# Side-chain edits in a minibinder against an OmpA family protein

The target is an OmpA family protein from a candidate division NC10 bacterium.

Target sequence: MPLVVLLFCGGCAGTDFMTAEPVPTRAAQTGRESQARESTPPATRAQPGGGPSVEDRLEQMNQRLNQVDERVEGLAGSVSNAQKRADEASKKAETVDGRLTRLWKNRFSQSTASSLEVYFSPDSIELTDAAQTALVSVAKEMEEHPTLTVELGGYTDPRGATDYNYGLSQRRVDAVRKFLMDKGIQLARIQSASLGPITNSDIPDAKKRRVTLKLLVDRE

Starting binder sequence: MTLEELRELLRKLVSYFKNLSIYEEEDYIIIDKDGYSEGGRIKLELENGKITYYNQFYYMDEEDQEEFLDVMRVILKLIKEYNSDQ

Structure prediction before any mutation:
């Protein structure tokens, strides 16, 4: 189903991009040391107050190397922390995937215990006396069996604009939902969809103007 | 579970479907079905530590209706788990 399709779509790219190589670490042993071995002028006798001596330049180079080492160590710490966060995120994502996969696999664990339809006049959201009587019976059955949920599907005939018909089907579902809630059924036990016009010519228009109720039992 | 855990599960669930989008604010979450005029959507409102929902749908053929109802079944199970912990 959708989870399987997503796996196939994701597999089209393969795993090649995850192996991109990082920039290699630089070699600290550069040839700059050998070039610094220029025979310095005799005036470099490291006299107090003179310019920098060979020893002074070597010390400056050592200080720069120490600074680079500290920066490398700081970067290594940052990379380690980033890897730890990435590992934690990956483990969390696997747990999320597993939980959703189980819920999706079990989405068909409900069965229809009963089904009924309530009908409406054209352009109407009013519940007839017969519809109200049926809905009282549904509410009573749901109170007696707390594990039941109800799935509502709202429909219209095809006359009129499509957007209007979706709005009308929503208002019909709302009327049924409100009635069940007024009878004490919790909102969380009512699923609903507003499905708009039925265009099947084999069904009379009077039977298209309806809300379908399916009482569902969770087999989990 | 926590609210943030619920948000992560909803984001991941929506990511499995090309035609769904999720929009999150502090007080609500909207899951839209993309691709037509007014939008089909489920709005989850966060009140007093619990979640209620409202949905509005536009034109769908029968196959799209069944897929969307399957998604709603999973969402409602997640909401039920969240609400029972509060």
């Amino acid at each position: 189903m959708p989870l399987v399709v997503l796996l196939f779509c994701g597999g089209c790219a393969g795993t090649d991009f995850m192996t991109a190589e990082p920039v290699p670490t630089r070699a600290a042993q550069t040839g700059r040391e050998s070039q610094a071995r220029e025979s310095t002028p005799p005036a470099t006798r490291a006299q107090p107050g003179g310019g920098p001596s060979v020893e002074d330049r070597l010390e400056q180079m050592n200080q720069r190397l120490n600074q680079v080492d500290e920066r490398v160590e700081g970067l290594a710490g940052s990379v380690s922390n980033a890897q730890k966060r990435a590992d934690e995120a990956s483990k969390k994502a696997e747990t999320v995937d597993g939980r959703l996969t189980r819920l999706w696999k079990n989405r068909f664990s409900q069965s229809t215990a009963s089904s009924l339809e309530v009908y409406f006049s054209p352009d109407s959201i009013e519940l007839t006396d017969a519809a109200q009587t049926a809905l009282v019976s549904v509410a009573k059955e749901m109170e007696e069996h707390p594990t039941l949920t109800v799935e509502l599907g709202g429909y219209t005939d095809p006359r009129g604009a499509t957007d209007y018909n979706y709005g009308l089907s929503q208002r019909r579902v709302d009327a049924v939902r409100k009635f069940l809630m007024d009878k004490g059924i919790q909102l969380a036990r009512i699923q609903s969809a507003s499905l708009g016009p039925i265009t099947n010519s084999d069904i009379p228009d009077a039977k298209k103007r309806r809300v379908t109720l399916k009482l569902l039992v969770d087999r989990e | 579970m926590t609210l943030e855990e619920l948000r992560e599960l909803l984001r991941k669930l929506v990511s499995y479907f090309k035609n769904l989008s999720i929009y999150e604010e502090e007080d609500y979450i909207i899951i839209d079905k993309d691709g037509y005029s007014e939008g089909g959507r489920i709005k989850l409102e966060l009140e007093n530590g619990k979640i209620t929902y409202y949905n509005q749908f536009y034109y769908m053929d029968e196959e799209d209706q069944e897929e969307f109802l399957d998604v709603m079944r999973v969402i409602l199970k997640l909401i039920k788990e969240y609400n029972s912990d509060q």

All structures and binding effects described here come from computation, not experiment.

Round 1. S15→L + Y16→M alters the binder's first helix, where S15 has no stable partner and Y16 lies against target L6 and L100 while hydrogen bonding to D97. If we introduce the pair, we see looser predicted binding. The variant cannot be placed reliably, perhaps partly because methionine lacks tyrosine's hydroxyl. The starting binder remains the parent sequence.

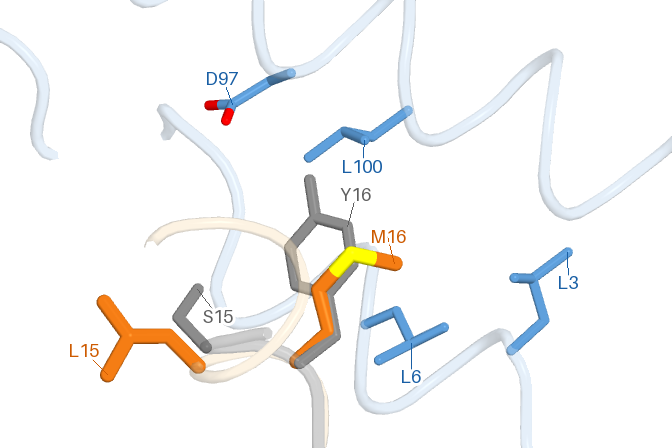
Y16→M + S15→L beside target L3, L6, D97 and L100, with old side chains gray, new ones orange and target residues blue. Each close-up shows one of several predicted models, with close polar atoms joined by dashes; a bond that most other predictions lack is treated as absent in the text.

Round 2. L9→F + L76→E replaces one leucine that nestles against target V96, R99 and L100 and another, on the second helix, that meets target Q191. In this binder, the pair reduces predicted binding. No clear binding mode emerges; the ring may crowd the target helix, or the charge may suit position 76 poorly.

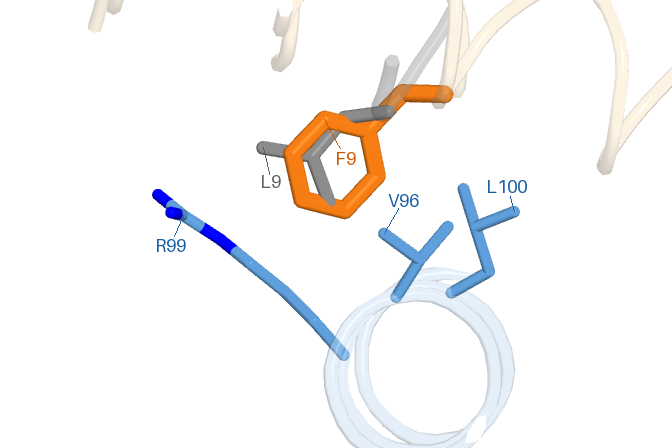
L9→F beside target V96, R99 and L100.

Round 3. S15→Q + Y59→D changes the unpartnered serine and a loop tyrosine that rests on target Y166 and bonds to it through the backbone. The variant's engagement with the target likely fades. Its position is uncertain, but aspartate is plausibly a poor substitute for an aromatic surface.

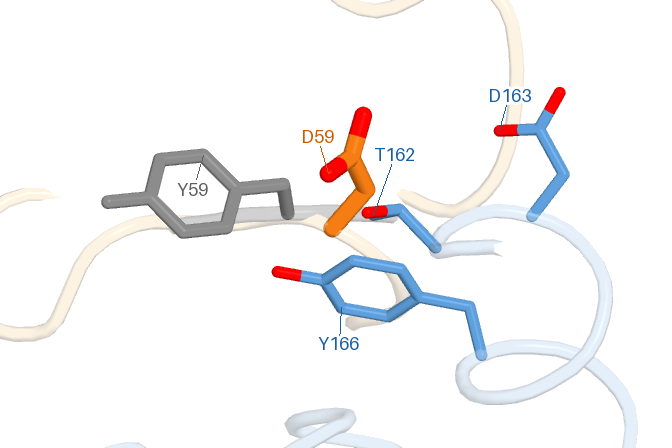
Y59→D, laid onto the parent's pose, beside target T162, D163 and Y166.

Round 4. L9→M + L78→Q edits two leucines facing one target helix, the first at V96, R99 and L100, the second at L103. The pair is likely a setback for predicted binding. The new contacts are unresolved, though a polar amide probably fits badly against target L103.

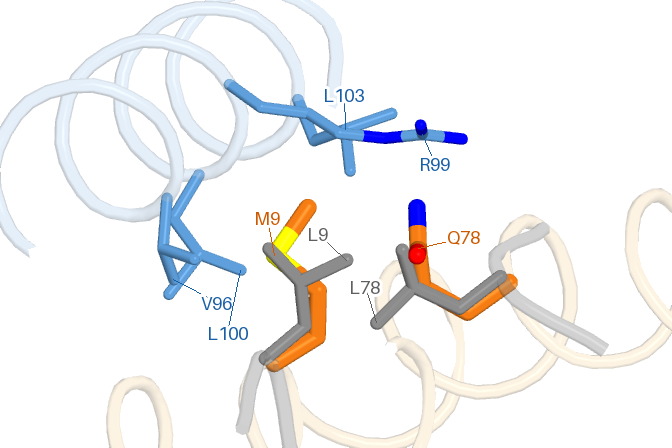
L9→M + L78→Q beside target V96, R99, L100 and L103.

Round 5. E67→A + K77→F falls on the second helix. E67 grazes target P2, while K77 lies along target L103 and hydrogen bonds to S109 and the N106 backbone. The computed effect on binding is detrimental. No dependable complex results, possibly because phenylalanine cannot make lysine's hydrogen bonds.

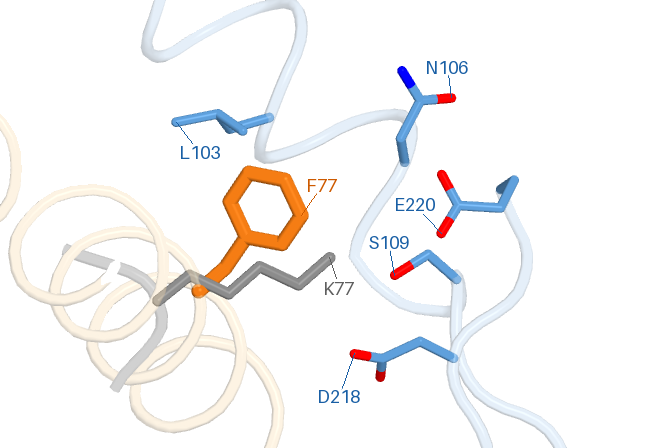
K77→F beside target L103, N106, S109, D218 and E220.

Round 6. K12→L + E81→Y replaces two salt-bridging residues: K12 pairs with target D97 while covering V96 and L100, and E81 pairs with target R99. If we introduce both, we expect looser binding. The variant finds no convincing placement, and since neutral side chains can form neither bridge, lost charge pairing is a plausible cause.

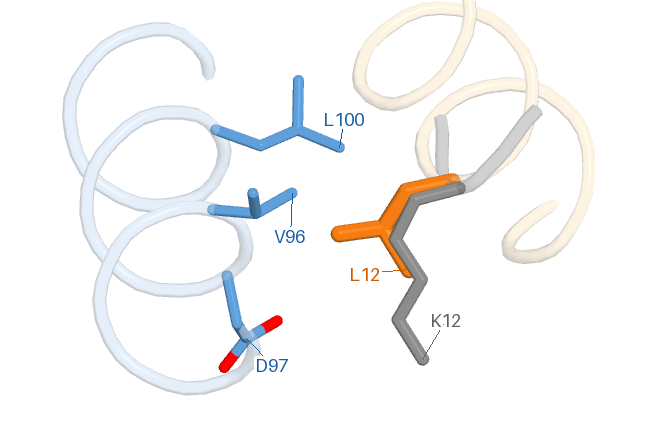
K12→L beside target V96, D97 and L100.

Round 7. Y16→L + Y59→M exchanges the tyrosine at target L6, D97 and L100 and the tyrosine at target Y166. In this binder, the pair reduces modelled binding. The bound geometry is unclear, but the result suggests that hydrophobicity alone is insufficient at one or both sites.

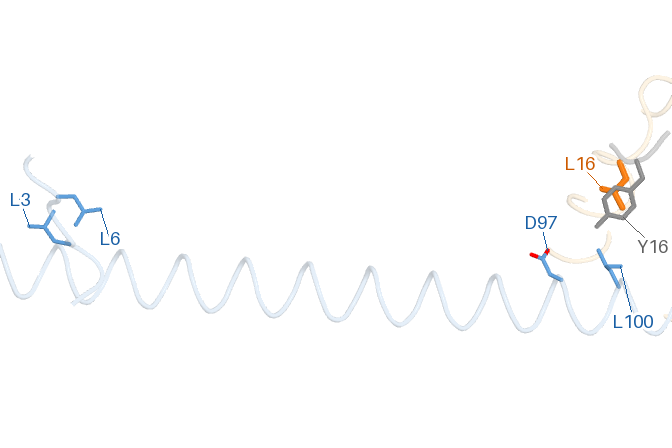
Y16→L beside target L3, L6, D97 and L100.

Round 8. E67→D + L69→G changes second-helix residues that only brush target P2 and A193, respectively. Engagement is predicted to fade, and the variant has no well-defined position. Such faint contacts explain little, although glycine may destabilize the helix.

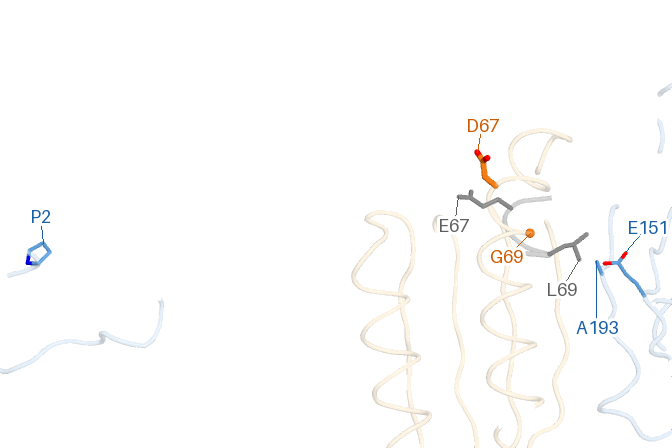
L69→G + E67→D beside target P2, E151 and A193.

Round 9. Q56→Y + V71→M enlarges a fourth-strand glutamine with no consistent partner and a second-helix valine that sits against target W104. The pair is a predicted setback. No trustworthy contacts emerge; either larger side chain may be hard to accommodate.

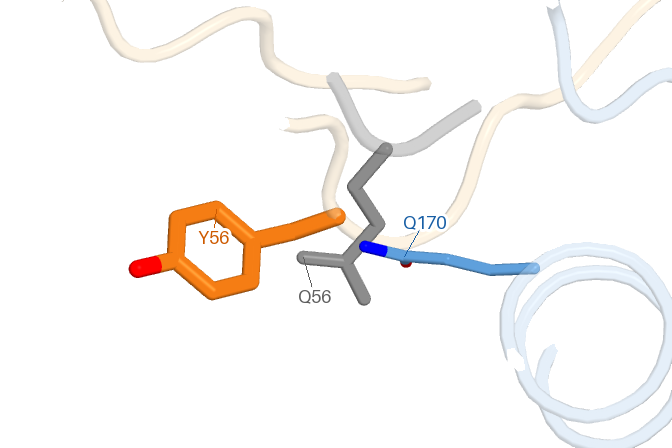
Q56→Y beside target Q170.

Round 10. Y53→W + Q65→L alters a fourth-strand tyrosine that skims target Q191 and S192 and a second-helix glutamine that skims target Y155 and L195. The effect on predicted binding is detrimental. The complex is poorly defined, and the old contacts offer no clear reason. The parent sequence is still the starting binder.

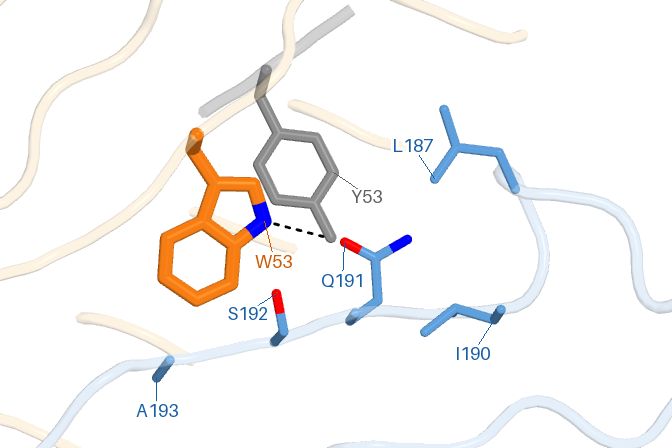
Y53→W beside target L187, I190, Q191, S192 and A193.

Round 11. K12→R + L76→F revisits the lysine at target V96, D97 and L100 and the leucine at target Q191. If we introduce these edits, we see tighter predicted binding, and both enter the parent sequence. R12 keeps the packing and the salt bridge, while F76 still meets target Q191. Unlike the earlier L12 and E76, both add size while preserving chemical character, which may improve the fit, though their contributions cannot be separated.

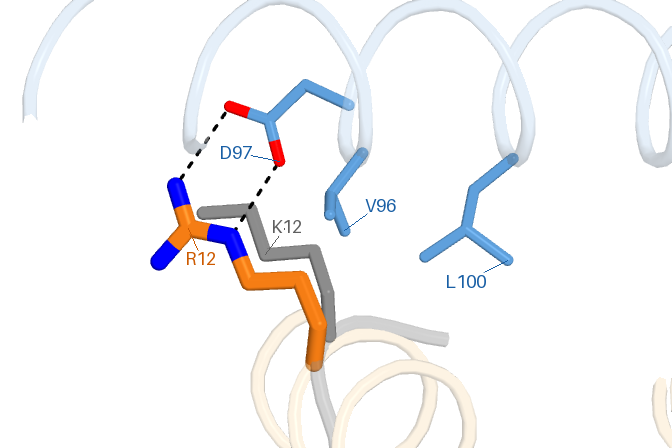
K12→R beside target V96, D97 and L100.

Round 12. L9→I + K80→E changes the leucine now touching target R99 and L100 and reverses a second-helix charge paired with target D218. In this binder, the pair reduces predicted binding and is dropped. I9 touches target V96 and L100, E80 merely grazes target A188, and binder K77 loses both hydrogen bonds. The broken salt bridge is a likely contributor.

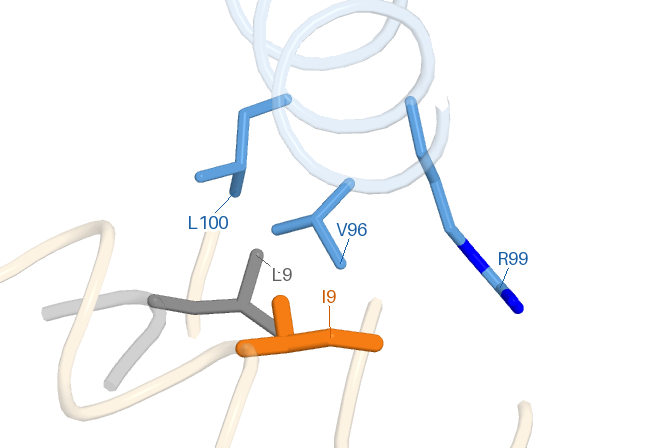
L9→I beside target V96, R99 and L100.

Round 13. F17→Y + R73→F edits a loop phenylalanine resting on target W104 and a second-helix arginine lightly touching target R107 and F108. Predicted engagement fades sharply, so the parent sequence stands. With no reliable structure, explanations are tentative: the new hydroxyl may be buried unfavorably, or position 73 may need the charge that pairs with target E151 in the starting binder.

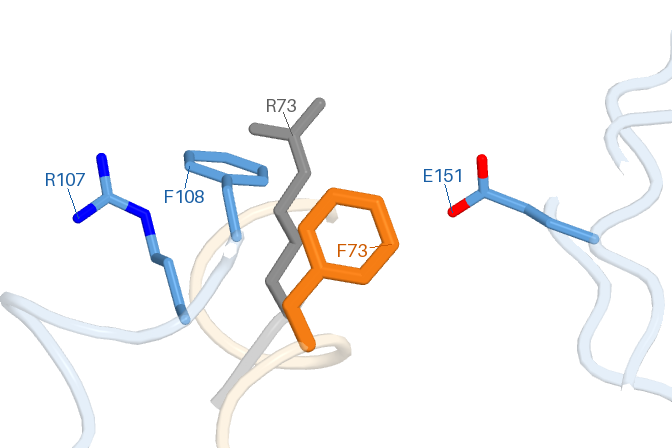
R73→F beside target R107, F108 and E151.

Round 14. Y16→H + K77→R replaces the tyrosine at target D97 and L100 and the lysine at target L103, N106 and S109. The pair is likely a setback for modelled binding and is not kept. R77 preserves lysine's contacts, but H16 shifts to target L3 and L6, and binder E8 loses its bridge to target K92. Suspicion therefore falls on position 16, consistent with rounds 1 and 7.

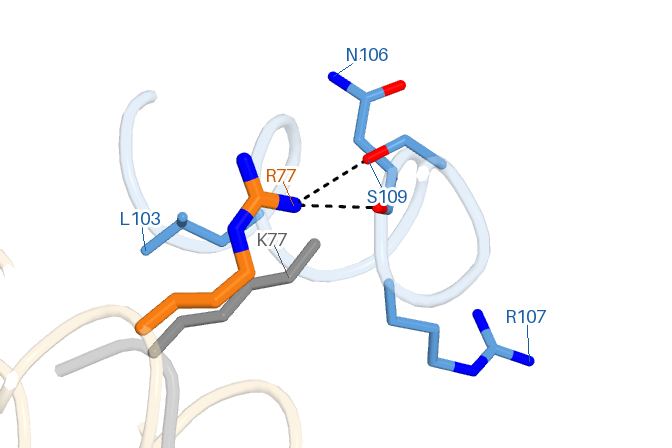
K77→R beside target L103, N106, R107 and S109.

Round 15. M72→A + K80→R trims a second-helix methionine that brushes target S192 and A193 and lengthens the residue bridging to target D218. The computed effect on binding is favorable, and both edits carry forward. R80 keeps the bridge and adds packing against target T149 and A188, while A72 grazes target Q191. Binder Y53 gains a hydrogen bond to target D174 and contact with R177, which also bonds to the backbone of binder Y54. Arginine's reach may help, or the smaller alanine may let the strand settle closer.

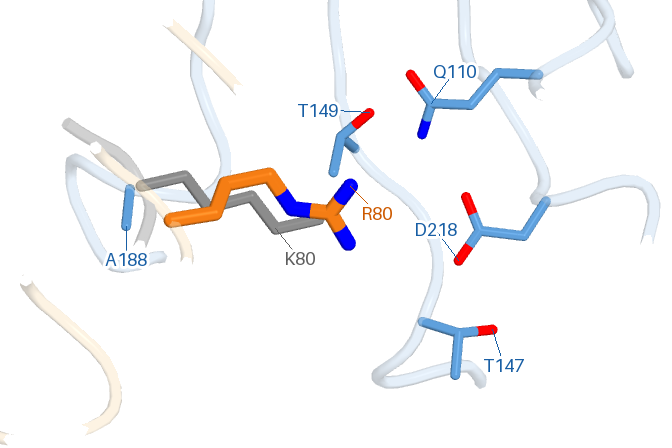
K80→R beside target Q110, T147, T149, A188 and D218.

Round 16. N55→F + N83→W replaces a fourth-strand asparagine hydrogen bonded to target R177, S192 and S194 and a second-helix asparagine touching target A188. If we introduce these rings, we see looser predicted binding, and neither is retained. F55 lies along target Q191 to A193 with a backbone bond to S194, and W83 covers target L187 and A188. Binder Y53 and Y54 give up their newly gained contacts as Y53 finds others. The added packing apparently does not repay the disturbed polar network.

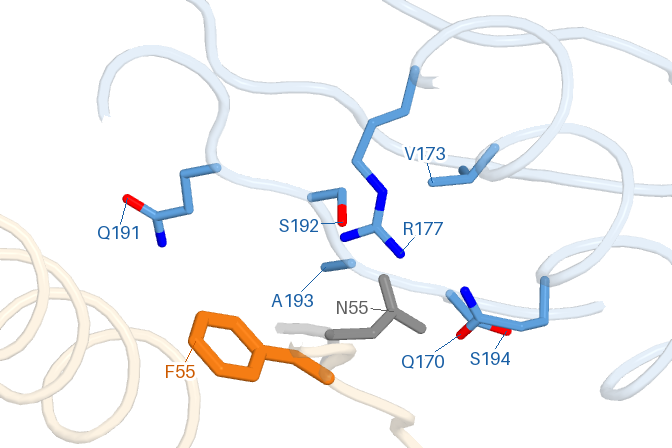
N55→F beside target Q170, V173, R177 and Q191 to S194.

Round 17. Y58→M + D70→G edits a fourth-strand tyrosine that covers target A193 and L195 and pairs backbones with S194, plus a second-helix aspartate that touches target W104 and F108 and bridges to R107. In this binder, the pair boosts predicted binding and is kept. M58 retains the S194 and L195 contacts, whereas G70 hardly reaches its old partners. Binder E66 now meets target F108 and binder R73 bridges to target E151, although binder K77 loses its bond to target S109. Removing the aspartate may free its neighbors to engage, but neither edit is tested alone.

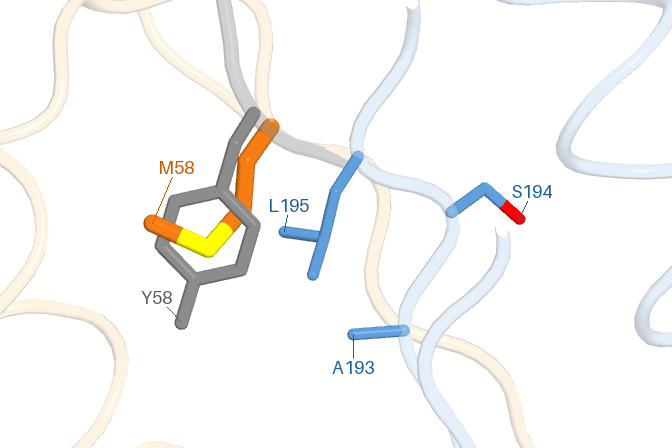
Y58→M beside target A193, S194 and L195.

The best design carries K12→R + Y58→M + D70→G + M72→A + L76→F + K80→R. It is predicted to bind far better than the starting binder, with a confidently modelled interface.

Final sequence: MTLEELRELLRRLVSYFKNLSIYEEEDYIIIDKDGYSEGGRIKLELENGKITYYNQFMYMDEEDQEEFLGVARVIFKLIREYNSDQ

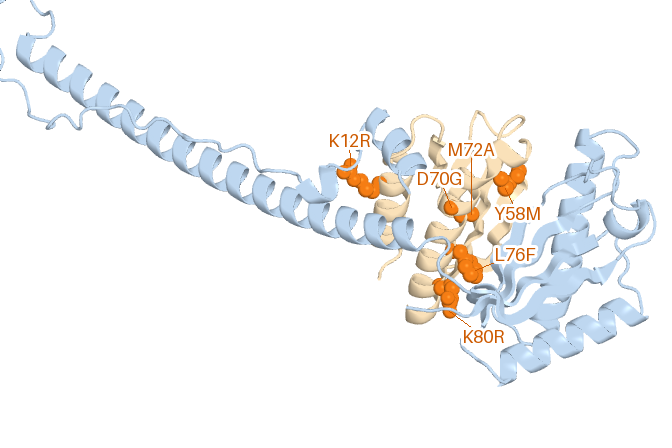
The final complex, with the target pale blue, the binder pale orange and side chains that differ from the start as orange spheres.

The predictions favor a binder that covers the target helix from V96 to W104 with nonpolar side chains: L9, L13, F17, V71, V74 and L78. Complementary charges border this patch, with binder E8, R12 and E81 facing target K92, D97 and R99. Tyrosine at position 16 supplies both a ring and a hydrogen bond to target D97.

Along the target strand, they favor backbone pairing by binder residues 56 and 58, hydrogen-bonding side chains at 53 and 55, and an aromatic residue at 59 against target Y166. On the second helix, they favor phenylalanine at 76, positive charges at 73, 77 and 80 near target E151 and D218, and small residues at 70 and 72.

They disfavor replacing L9 or Y16, removing or reversing the positive charges, making 76 or 78 polar, and adding bulky rings at 53, 55 or 56. Because every edit is made in a pair, each single-position preference remains an inference.